Mutating a nanobody against gamma-glutamylcyclotransferase

The starting design is a 114-residue nanobody modelled against a largely helical patch of gamma-glutamylcyclotransferase from Eubacteriales. All structures and effects on binding described here come from computational prediction, not from laboratory measurement.

Target sequence, possibly one domain of the protein: MEEKYYFAYGSNMNLEQMKFRCPHAEVVGKAVLKDHQLTFRGSRTGHGVASVLPETGKEVHGLLWKITPLCERSLDFYEGYPHLYGKEEITVQTKTGEVANVEVYVMNEPYQSQPALPSTFYLEGILQGCRQNGLSEQEVRQAVKETKQEINNKEKSLKIRPKMQAGKTDPCR

Starting nanobody: QVQLQESGGGLVQAGGSLRLSCAASGSSISNYGAGWYRQAPGKQREFVAISVGDETGYAGSVKGRFTISRDNAKNTVYLQMNSLEPEDTAVYYCNVFGFFQEYWGQGTQVTVSA

In silico complex, binder last:
Amino acid sequence: MEEKYYFAYGSNMNLEQMKFRCPHAEVVGKAVLKDHQLTFRGSRTGHGVASVLPETGKEVHGLLWKITPLCERSLDFYEGYPHLYGKEEITVQTKTGEVANVEVYVMNEPYQSQPALPSTFYLEGILQGCRQNGLSEQEVRQAVKETKQEINNKEKSLKIRPKMQAGKTDPCR
Amino acid sequence: QVQLQESGGGLVQAGGSLRLSCAASGSSISNYGAGWYRQAPGKQREFVAISVGDETGYAGSVKGRFTISRDNAKNTVYLQMNSLEPEDTAVYYCNVFGFFQEYWGQGTQVTVSA
């Protein structure tokens, strides 16, 4: 019924993929979500998917869409709502000003607390979306790097008492 | 993992009808979205129809002529195509999606002669 704004920060920035997911969606333009950081999460074997976390002073650059109710329902299936992702309303900055009441998908617990690396194929889809829209690939690659470091730190903390086993394992190195 | 096989394409005269089927195997598709897309020679693949939950949507060029439906017991998605026009000539692809997974069939040719 009513169209709404939707902020994409992952694979839904990819215009060719989004064309299949939301055939009547329209790009509004580039947008910025303030006080958040991009990350990769999930408990699935071998495949992280994009999410955002609150983080004062950081920003996530993405794509603002205008979507129909049918497109939102299609995205719900794609995102695994309400199980894998929840929905929030946020405000984004565009070059013509602030846009409020923007829908964003954010991964639910326990998945939001489980860092995981994206597959090469999924990551390339996001990077292609960045190139198509003049968004930074470096921001996405930095988020992958930070997620990798987070995984490595969790593995080291699981060995917090390695008196006789120092240096035994470091699979992320 | 889901495998998809389209069938029901062929040659038909303008004004005729065809029913396309997309049989899924591997997993149930009842919790997935489903759609039909088509690609004419030299063109990009374009949206035809989508089914998500109890809701359906269509491209403007096929609305009122085409109907997407499902039979979850047979794990199959259908496209009923009526009042066919030569401009409907294309390879038709079935797609299912959910939980960051997309599955595509190999396509079935539909040719509508004047």
């Amino acid at each position: 019924m009513e169209e709404k704004y939707y902020f994409a920060y992952g694979s839904n920035m990819n215009l060719e993929q989004m064309k299949f997911r939301c055939p009547h969606a329209e790009v509004v333009g580039k947008a910025v979500l303030k006080d958040h950081q991009l990350t990769f999460r999930g408990s699935r074997t071998g495949h992280g998917v994009a999410s955002v976390l609150p983080e004062t002073g950081k920003e996530v650059h993405g794509l603002l869409w205008k979507i129909t109710p049918l497109c939102e329902r299609s995205l719900d299936f794609y995102e695994g709502y309400p199980h894998l992702y929840g929905k929030e309303e946020i405000t984004v900055q565009t070059k013509t000003g602030e846009v409020a009441n923007v829908e964003v998908y954010v991964m639910n617990e326990p998945y939001q607390s489980q860092p995981a690396l994206p597959s090469t194929f999924y990551l390339e889809g996001i990077l292609q979306g960045c190139r198509q829209n003049g968004l930074s690939e470096q921001e996405v690659r930095q988020a992958v790097k930070e997620t990798k470091q987070e995984i490595n730190n969790k593995e080291k903390s699981l060995k917090i008492r390695p008196k006789m086993q120092a240096g035994k394992t470091d699979p992320c190195r | 993992q889901v495998q998809l096989q389209e069938s029901g394409g062929g040659l038909v005269q303008a004004g005729g009808s065809l029913r396309l089927s997309c049989a899924a195997s591997g997993s149930s598709i009842s919790n997935y979205g489903a759609g039909w897309y088509r690609q004419a020679p030299g063109k990009q693949r374009e949206f035809v129809a989508i089914s998500v939950g109890d809701e359906t949507g269509y491209a403007g060029s096929v609305k009122g002529r085409f109907t997407i439906s499902r039979d979850n017991a047979k794990n199959t998605v259908y496209l009923q195509m009526n009042s066919l026009e030569p401009e409907d000539t294309a390879v038709y692809y079935c797609n299912v999606f959910g939980f960051f997974q997309e599955y595509w069939g190999q396509g079935t040719q539909v040719t509508v002669s004047a």

Numbering runs sequentially along each chain, without an antibody scheme. The nanobody's framework residues Tyr37, Arg45 and Trp104 gather around target Phe20, while its Phe47 rests on target Pro23. Of its three binding loops, CDR2 meets the target helix bearing Leu70, Arg73, Ser74 and Phe77. CDR3 lies along target Phe77 and Tyr78 and also reaches target Arg21.

Problem 1. Binder Val52 sits against target Arg73, Ser74 and Phe77, and binder Phe100 nestles among target Val49, Glu79, Leu84, Tyr85 and Tyr122. What happens with aspartate in place of Val52 and histidine in place of Phe100?

Solution. The variant is far less likely to bind, by the model, which cannot place it reliably. Making two hydrophobic contacts polar probably costs packing, but neither mutation can be blamed alone.

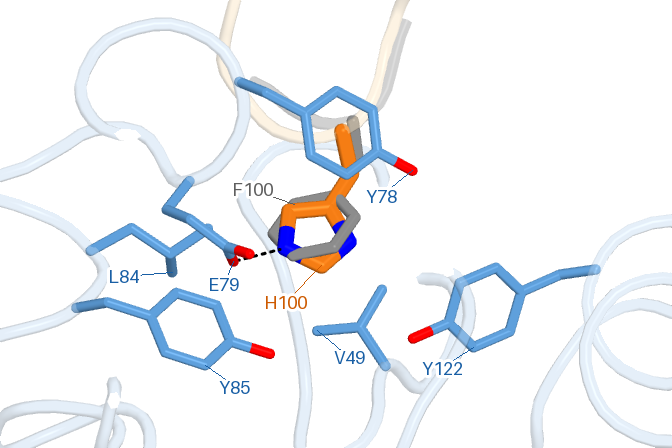
Histidine in place of Phe100 near target Val49, Glu79 and Tyr85, with the old side chain gray, the new one orange and target residues blue. Here and below, any dashes link polar atoms that lie close in one sampled model; the text counts only contacts that most of the models share.

Problem 2. Binder Glu55 grazes target Leu70 and Arg73, and binder Thr56 grazes the same leucine. What follows from tryptophan in place of Glu55 and tyrosine in place of Thr56?

Solution. The pair is predicted to destabilize the complex. The tryptophan lies against target Pro69 and Arg73, while the tyrosine stays peripheral. These contacts do not explain the loss.

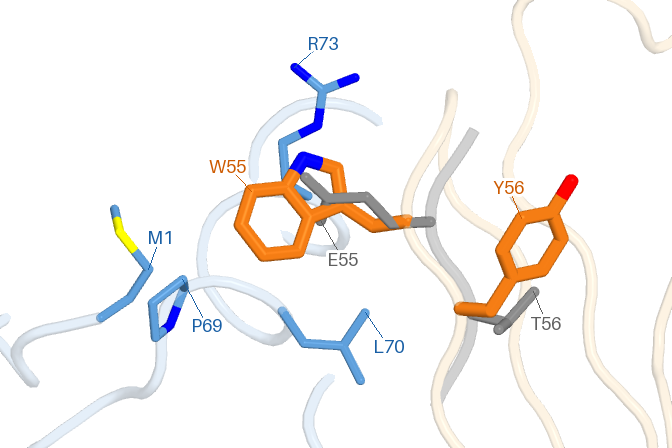
Tryptophan in place of Glu55 and tyrosine in place of Thr56, with target Pro69, Leu70 and Arg73.

Problem 3. Binder Glu102 forms a salt bridge with target Arg21 and leans on target Tyr78. How does glycine in place of Glu102 fare?

Solution. Predicted stability falls sharply. Glycine keeps no consistent contact with the target, so the lost charge pair and packing are likely causes, perhaps along with a looser backbone.

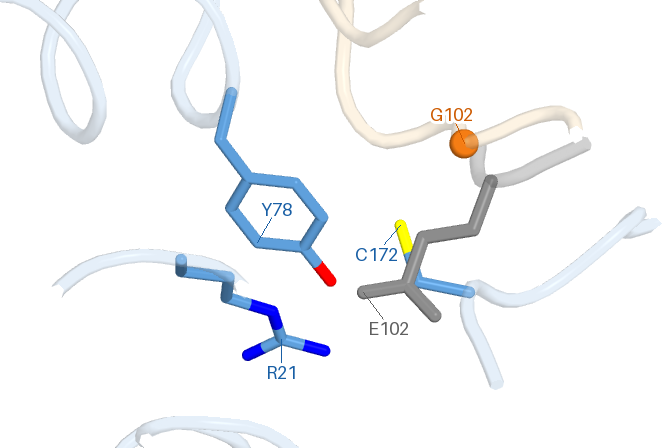
Glycine in place of Glu102, with target Arg21 and Tyr78.

Problem 4. Given those same contacts with target Arg21 and Tyr78, what about aspartate in place of Glu102?

Solution. Predicted stability is about unchanged. The shorter acid keeps the salt bridge but leaves target Tyr78, suggesting that the charge matters more than the packing. Glutamate stays.

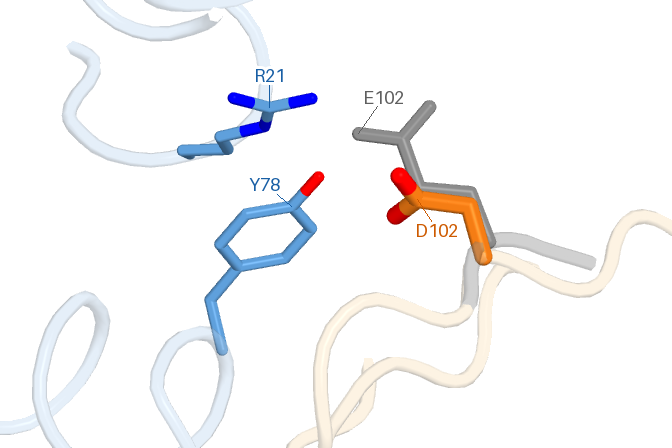
Aspartate in place of Glu102, with target Arg21 and Tyr78.

Problem 5. Binder Thr56 only skims target Leu70. What does leucine in place of Thr56 do?

Solution. By the model, binding is about as likely as before. The new side chain also just skims the target, probably burying too little surface to matter. The starting design remains the best design so far.

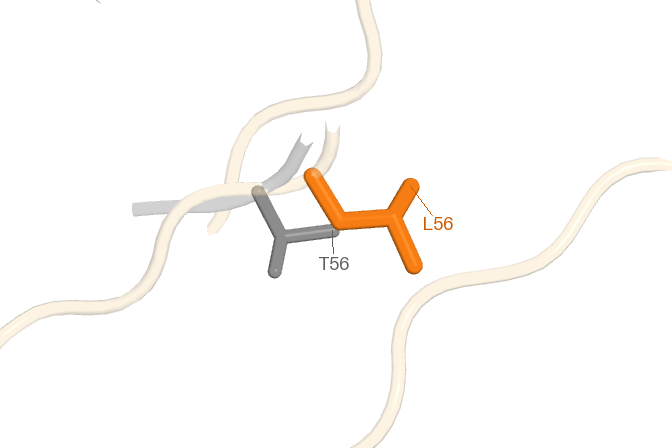
Leucine in place of Thr56, with no target residue close enough to show.

Problem 6. Binder Gly98 brushes target Phe77 and Tyr78. Binder Phe99 forms backbone hydrogen bonds with both and rests on target Gly80. What comes of alanine in place of Gly98 and leucine in place of Phe99?

Solution. Together they are predicted to stabilize the complex, and both are carried forward. Alanine's contacts remain light, and leucine keeps the hydrogen bonds without resting on target Gly80. Alanine may stiffen the loop, or leucine may fit more easily, but their effects are not separated.

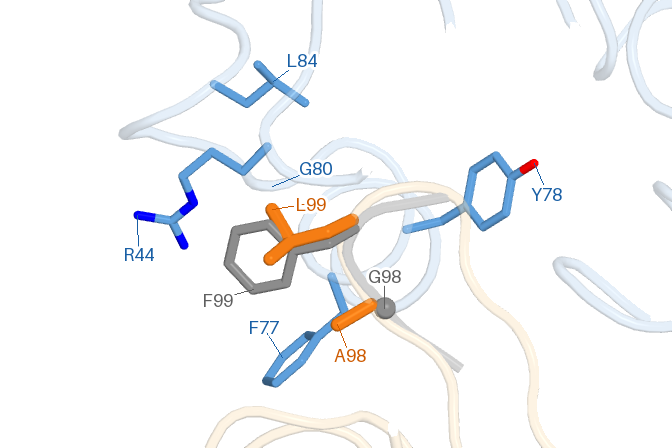
Alanine in place of Gly98 and leucine in place of Phe99, with target Phe77, Tyr78 and Gly80.

Problem 7. Binder Gly33, in CDR1, hardly reaches target Phe77. How does arginine in place of Gly33 compare?

Solution. Predicted stability stays roughly level, and glycine is retained. Arginine hydrogen-bonds to the backbone of target Phe20 and meets target Ser74 and Phe77. Meanwhile binder Phe97 trades target Phe77 for Arg21 and Tyr78, binder Val52 loses target Ser74, and binder Glu102 loses target Tyr78. Gains and losses plausibly cancel.

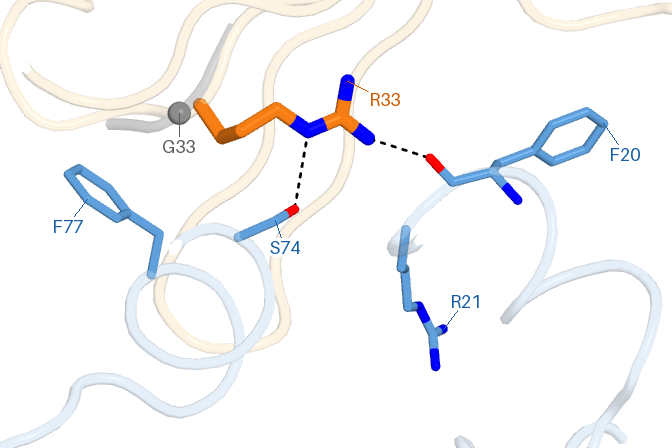
Arginine in place of Gly33, with target Phe20, Arg21, Ser74 and Phe77.

Problem 8. Binder Tyr32 makes glancing contact with target Phe77. What is the effect of valine in place of Tyr32?

Solution. The variant is less likely to bind, by the model. The contact remains glancing and offers no explanation, though the ring might support the nanobody's own loops.

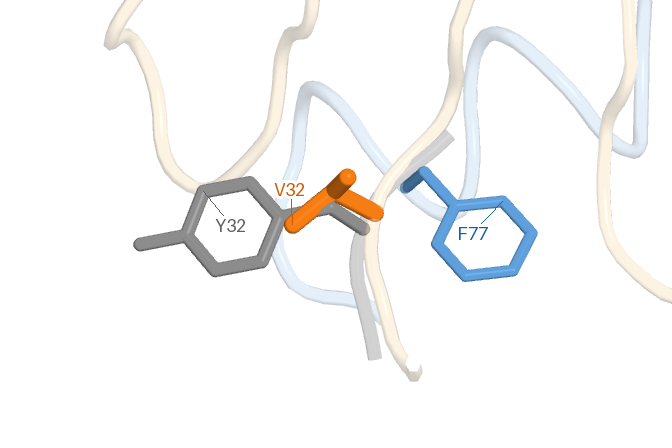
Valine in place of Tyr32, with target Phe77.

Problem 9. Binder Phe97 presses against target Ser74 and Phe77, while binder Gly33 just reaches the latter. What happens with leucine in place of Gly33 and tryptophan in place of Phe97?

Solution. The pair is predicted to destabilize the complex greatly, and no dependable arrangement emerges. Two larger side chains may overcrowd the space beside target Phe77, although either could be responsible.

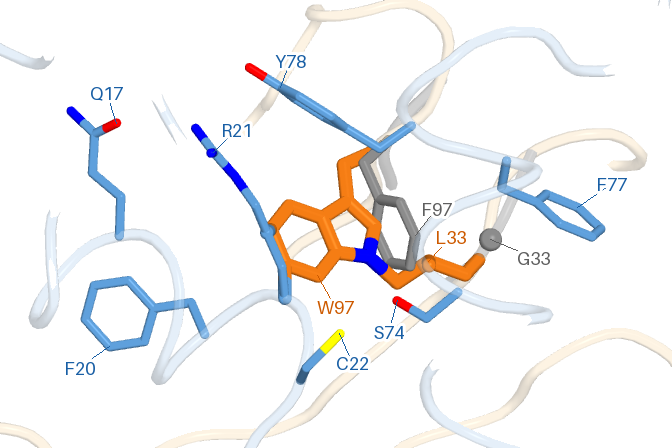
Leucine in place of Gly33 and tryptophan in place of Phe97, with target Phe20, Ser74, Phe77 and Tyr78.

Problem 10. Binder Leu99 pairs its backbone with those of target Phe77 and Tyr78. What does alanine in place of Leu99 do?

Solution. It is predicted to stabilize the complex and joins the best design so far. The hydrogen bonds persist. This position seems to work through its backbone, which a small side chain may help to settle.

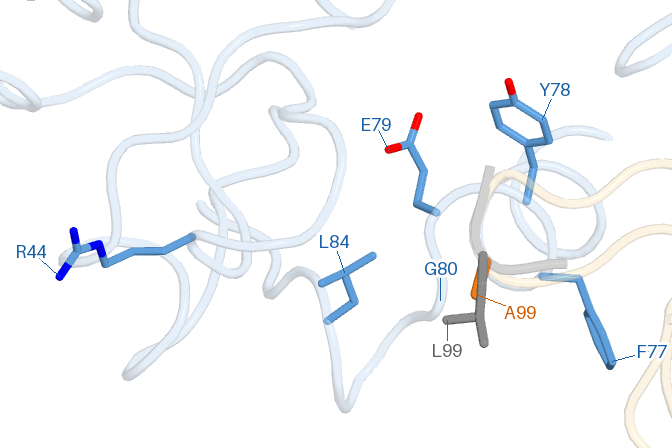
Alanine in place of Leu99, with target Phe77, Tyr78 and Leu84.

Problem 11. Binder Tyr58 lightly touches target His24, and binder Ala99 holds the backbone bonds to target Phe77 and Tyr78. What follows from phenylalanine in place of Tyr58 and leucine in place of Ala99?

Solution. Binding becomes less likely, by the model. Phenylalanine's contact stays light, while leucine keeps the bonds and adds contact with target Leu84. Undoing the previous gain could account for the decline, though the effect at position 58 is not isolated.

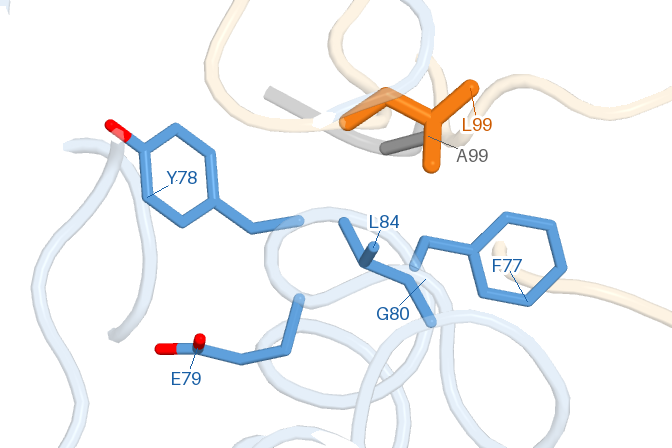
Leucine in place of Ala99, with target Phe77, Tyr78 and Leu84.

Problem 12. Binder Phe100 contacts target Val49, Tyr78, Glu79, Leu84, Tyr85 and Tyr122, with a backbone hydrogen bond to that Tyr78. How does lysine in place of Phe100 fare?

Solution. The variant is more likely to bind, by the model, and becomes the best design so far. Lysine gives up target Leu84 and Tyr122, keeps the other contacts and adds a salt bridge to target Glu79. Its hydrocarbon stem probably replaces part of the ring's packing while its tip pairs with the acid.

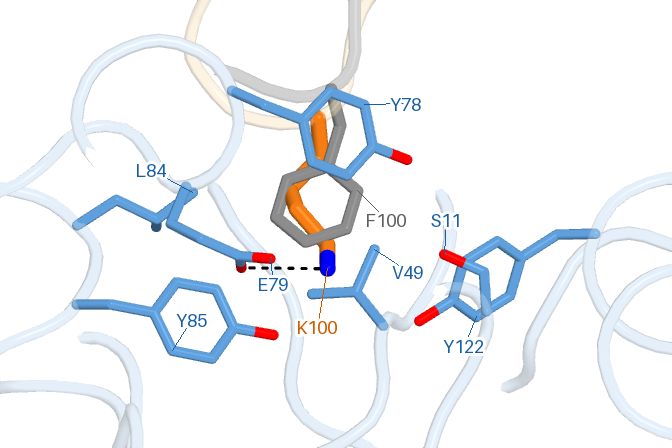
Lysine in place of Phe100, with target Val49, Tyr78, Glu79 and Tyr85.

Problem 13. Binder Gln101 has only faint contact with target Tyr78. What about arginine in place of Gln101?

Solution. The model finds little difference, so glutamine stays. Arginine reaches target Thr45, a contact that apparently adds little.

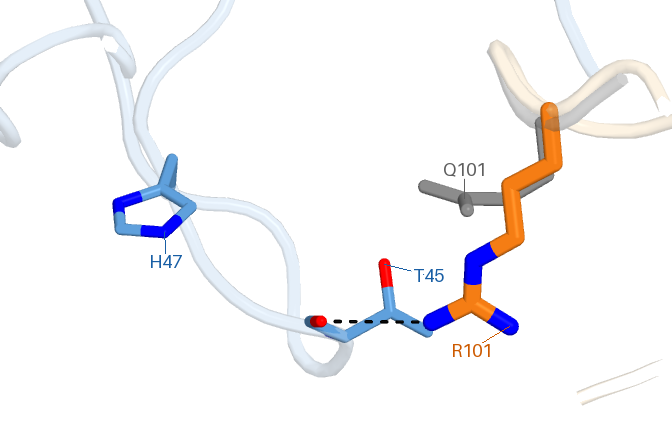
Arginine in place of Gln101, with target Thr45 and His47.

Problem 14. Binder Thr56 still lies at the fringe of target Leu70. What does glutamate in place of Thr56 do?

Solution. Predicted stability is much the same, and threonine is kept. Glutamate remains on the fringe, as leucine did, which probably explains why both are tolerated.

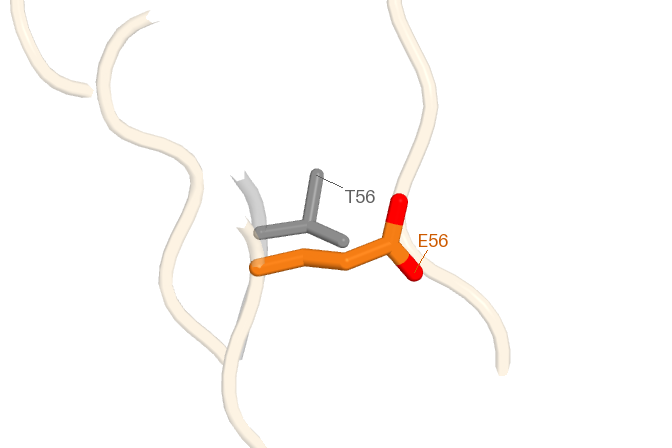
Glutamate in place of Thr56, with no target residue close enough to show.

Problem 15. Binder Gly53 scarcely meets target Arg73 and Phe77. What results from leucine in place of Gly53?

Solution. The mutation is predicted to destabilize the complex severely, even though leucine settles against target Phe77. The loop may depend on glycine's small size or the unusual backbone angles it permits.

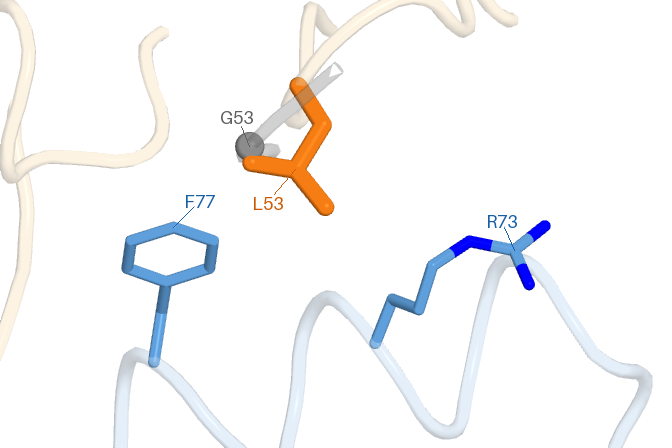
Leucine in place of Gly53, with target Arg73 and Phe77.

The best design overall is the variant from Problem 12, with alanine in place of both Gly98 and Phe99 and lysine in place of Phe100. By the model, it is far more likely to bind than the starting design, and its interface is confidently predicted.

Final nanobody: QVQLQESGGGLVQAGGSLRLSCAASGSSISNYGAGWYRQAPGKQREFVAISVGDETGYAGSVKGRFTISRDNAKNTVYLQMNSLEPEDTAVYYCNVFAAKQEYWGQGTQVTVSA

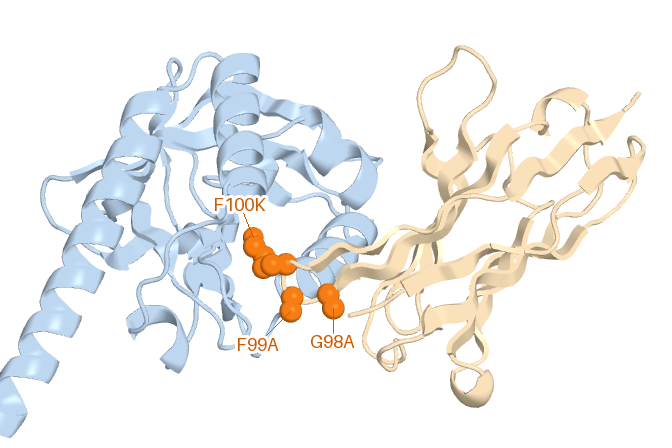
The final complex, with the target pale blue, the binder pale orange and its changed side chains, Ala98, Ala99 and Lys100, as orange spheres.

Against this target, the predictions favor a CDR3 that pairs its backbone with target Phe77 and Tyr78, carrying alanines at 98 and 99, lysine at 100 for target Glu79, and an acid at 102 for target Arg21. Binder Val52 and Phe97 supply hydrophobic packing around target Phe77, while the framework, left unvaried at these contacts, covers target Phe20 and Pro23. Binder positions 56 and 101 allow some latitude. The predictions argue against removing the acid at 102, putting leucine at 53 or shrinking Tyr32 to valine, and against the paired changes that make 52 and 100 polar, enlarge 33 and 97, or put aromatic rings at 55 and 56.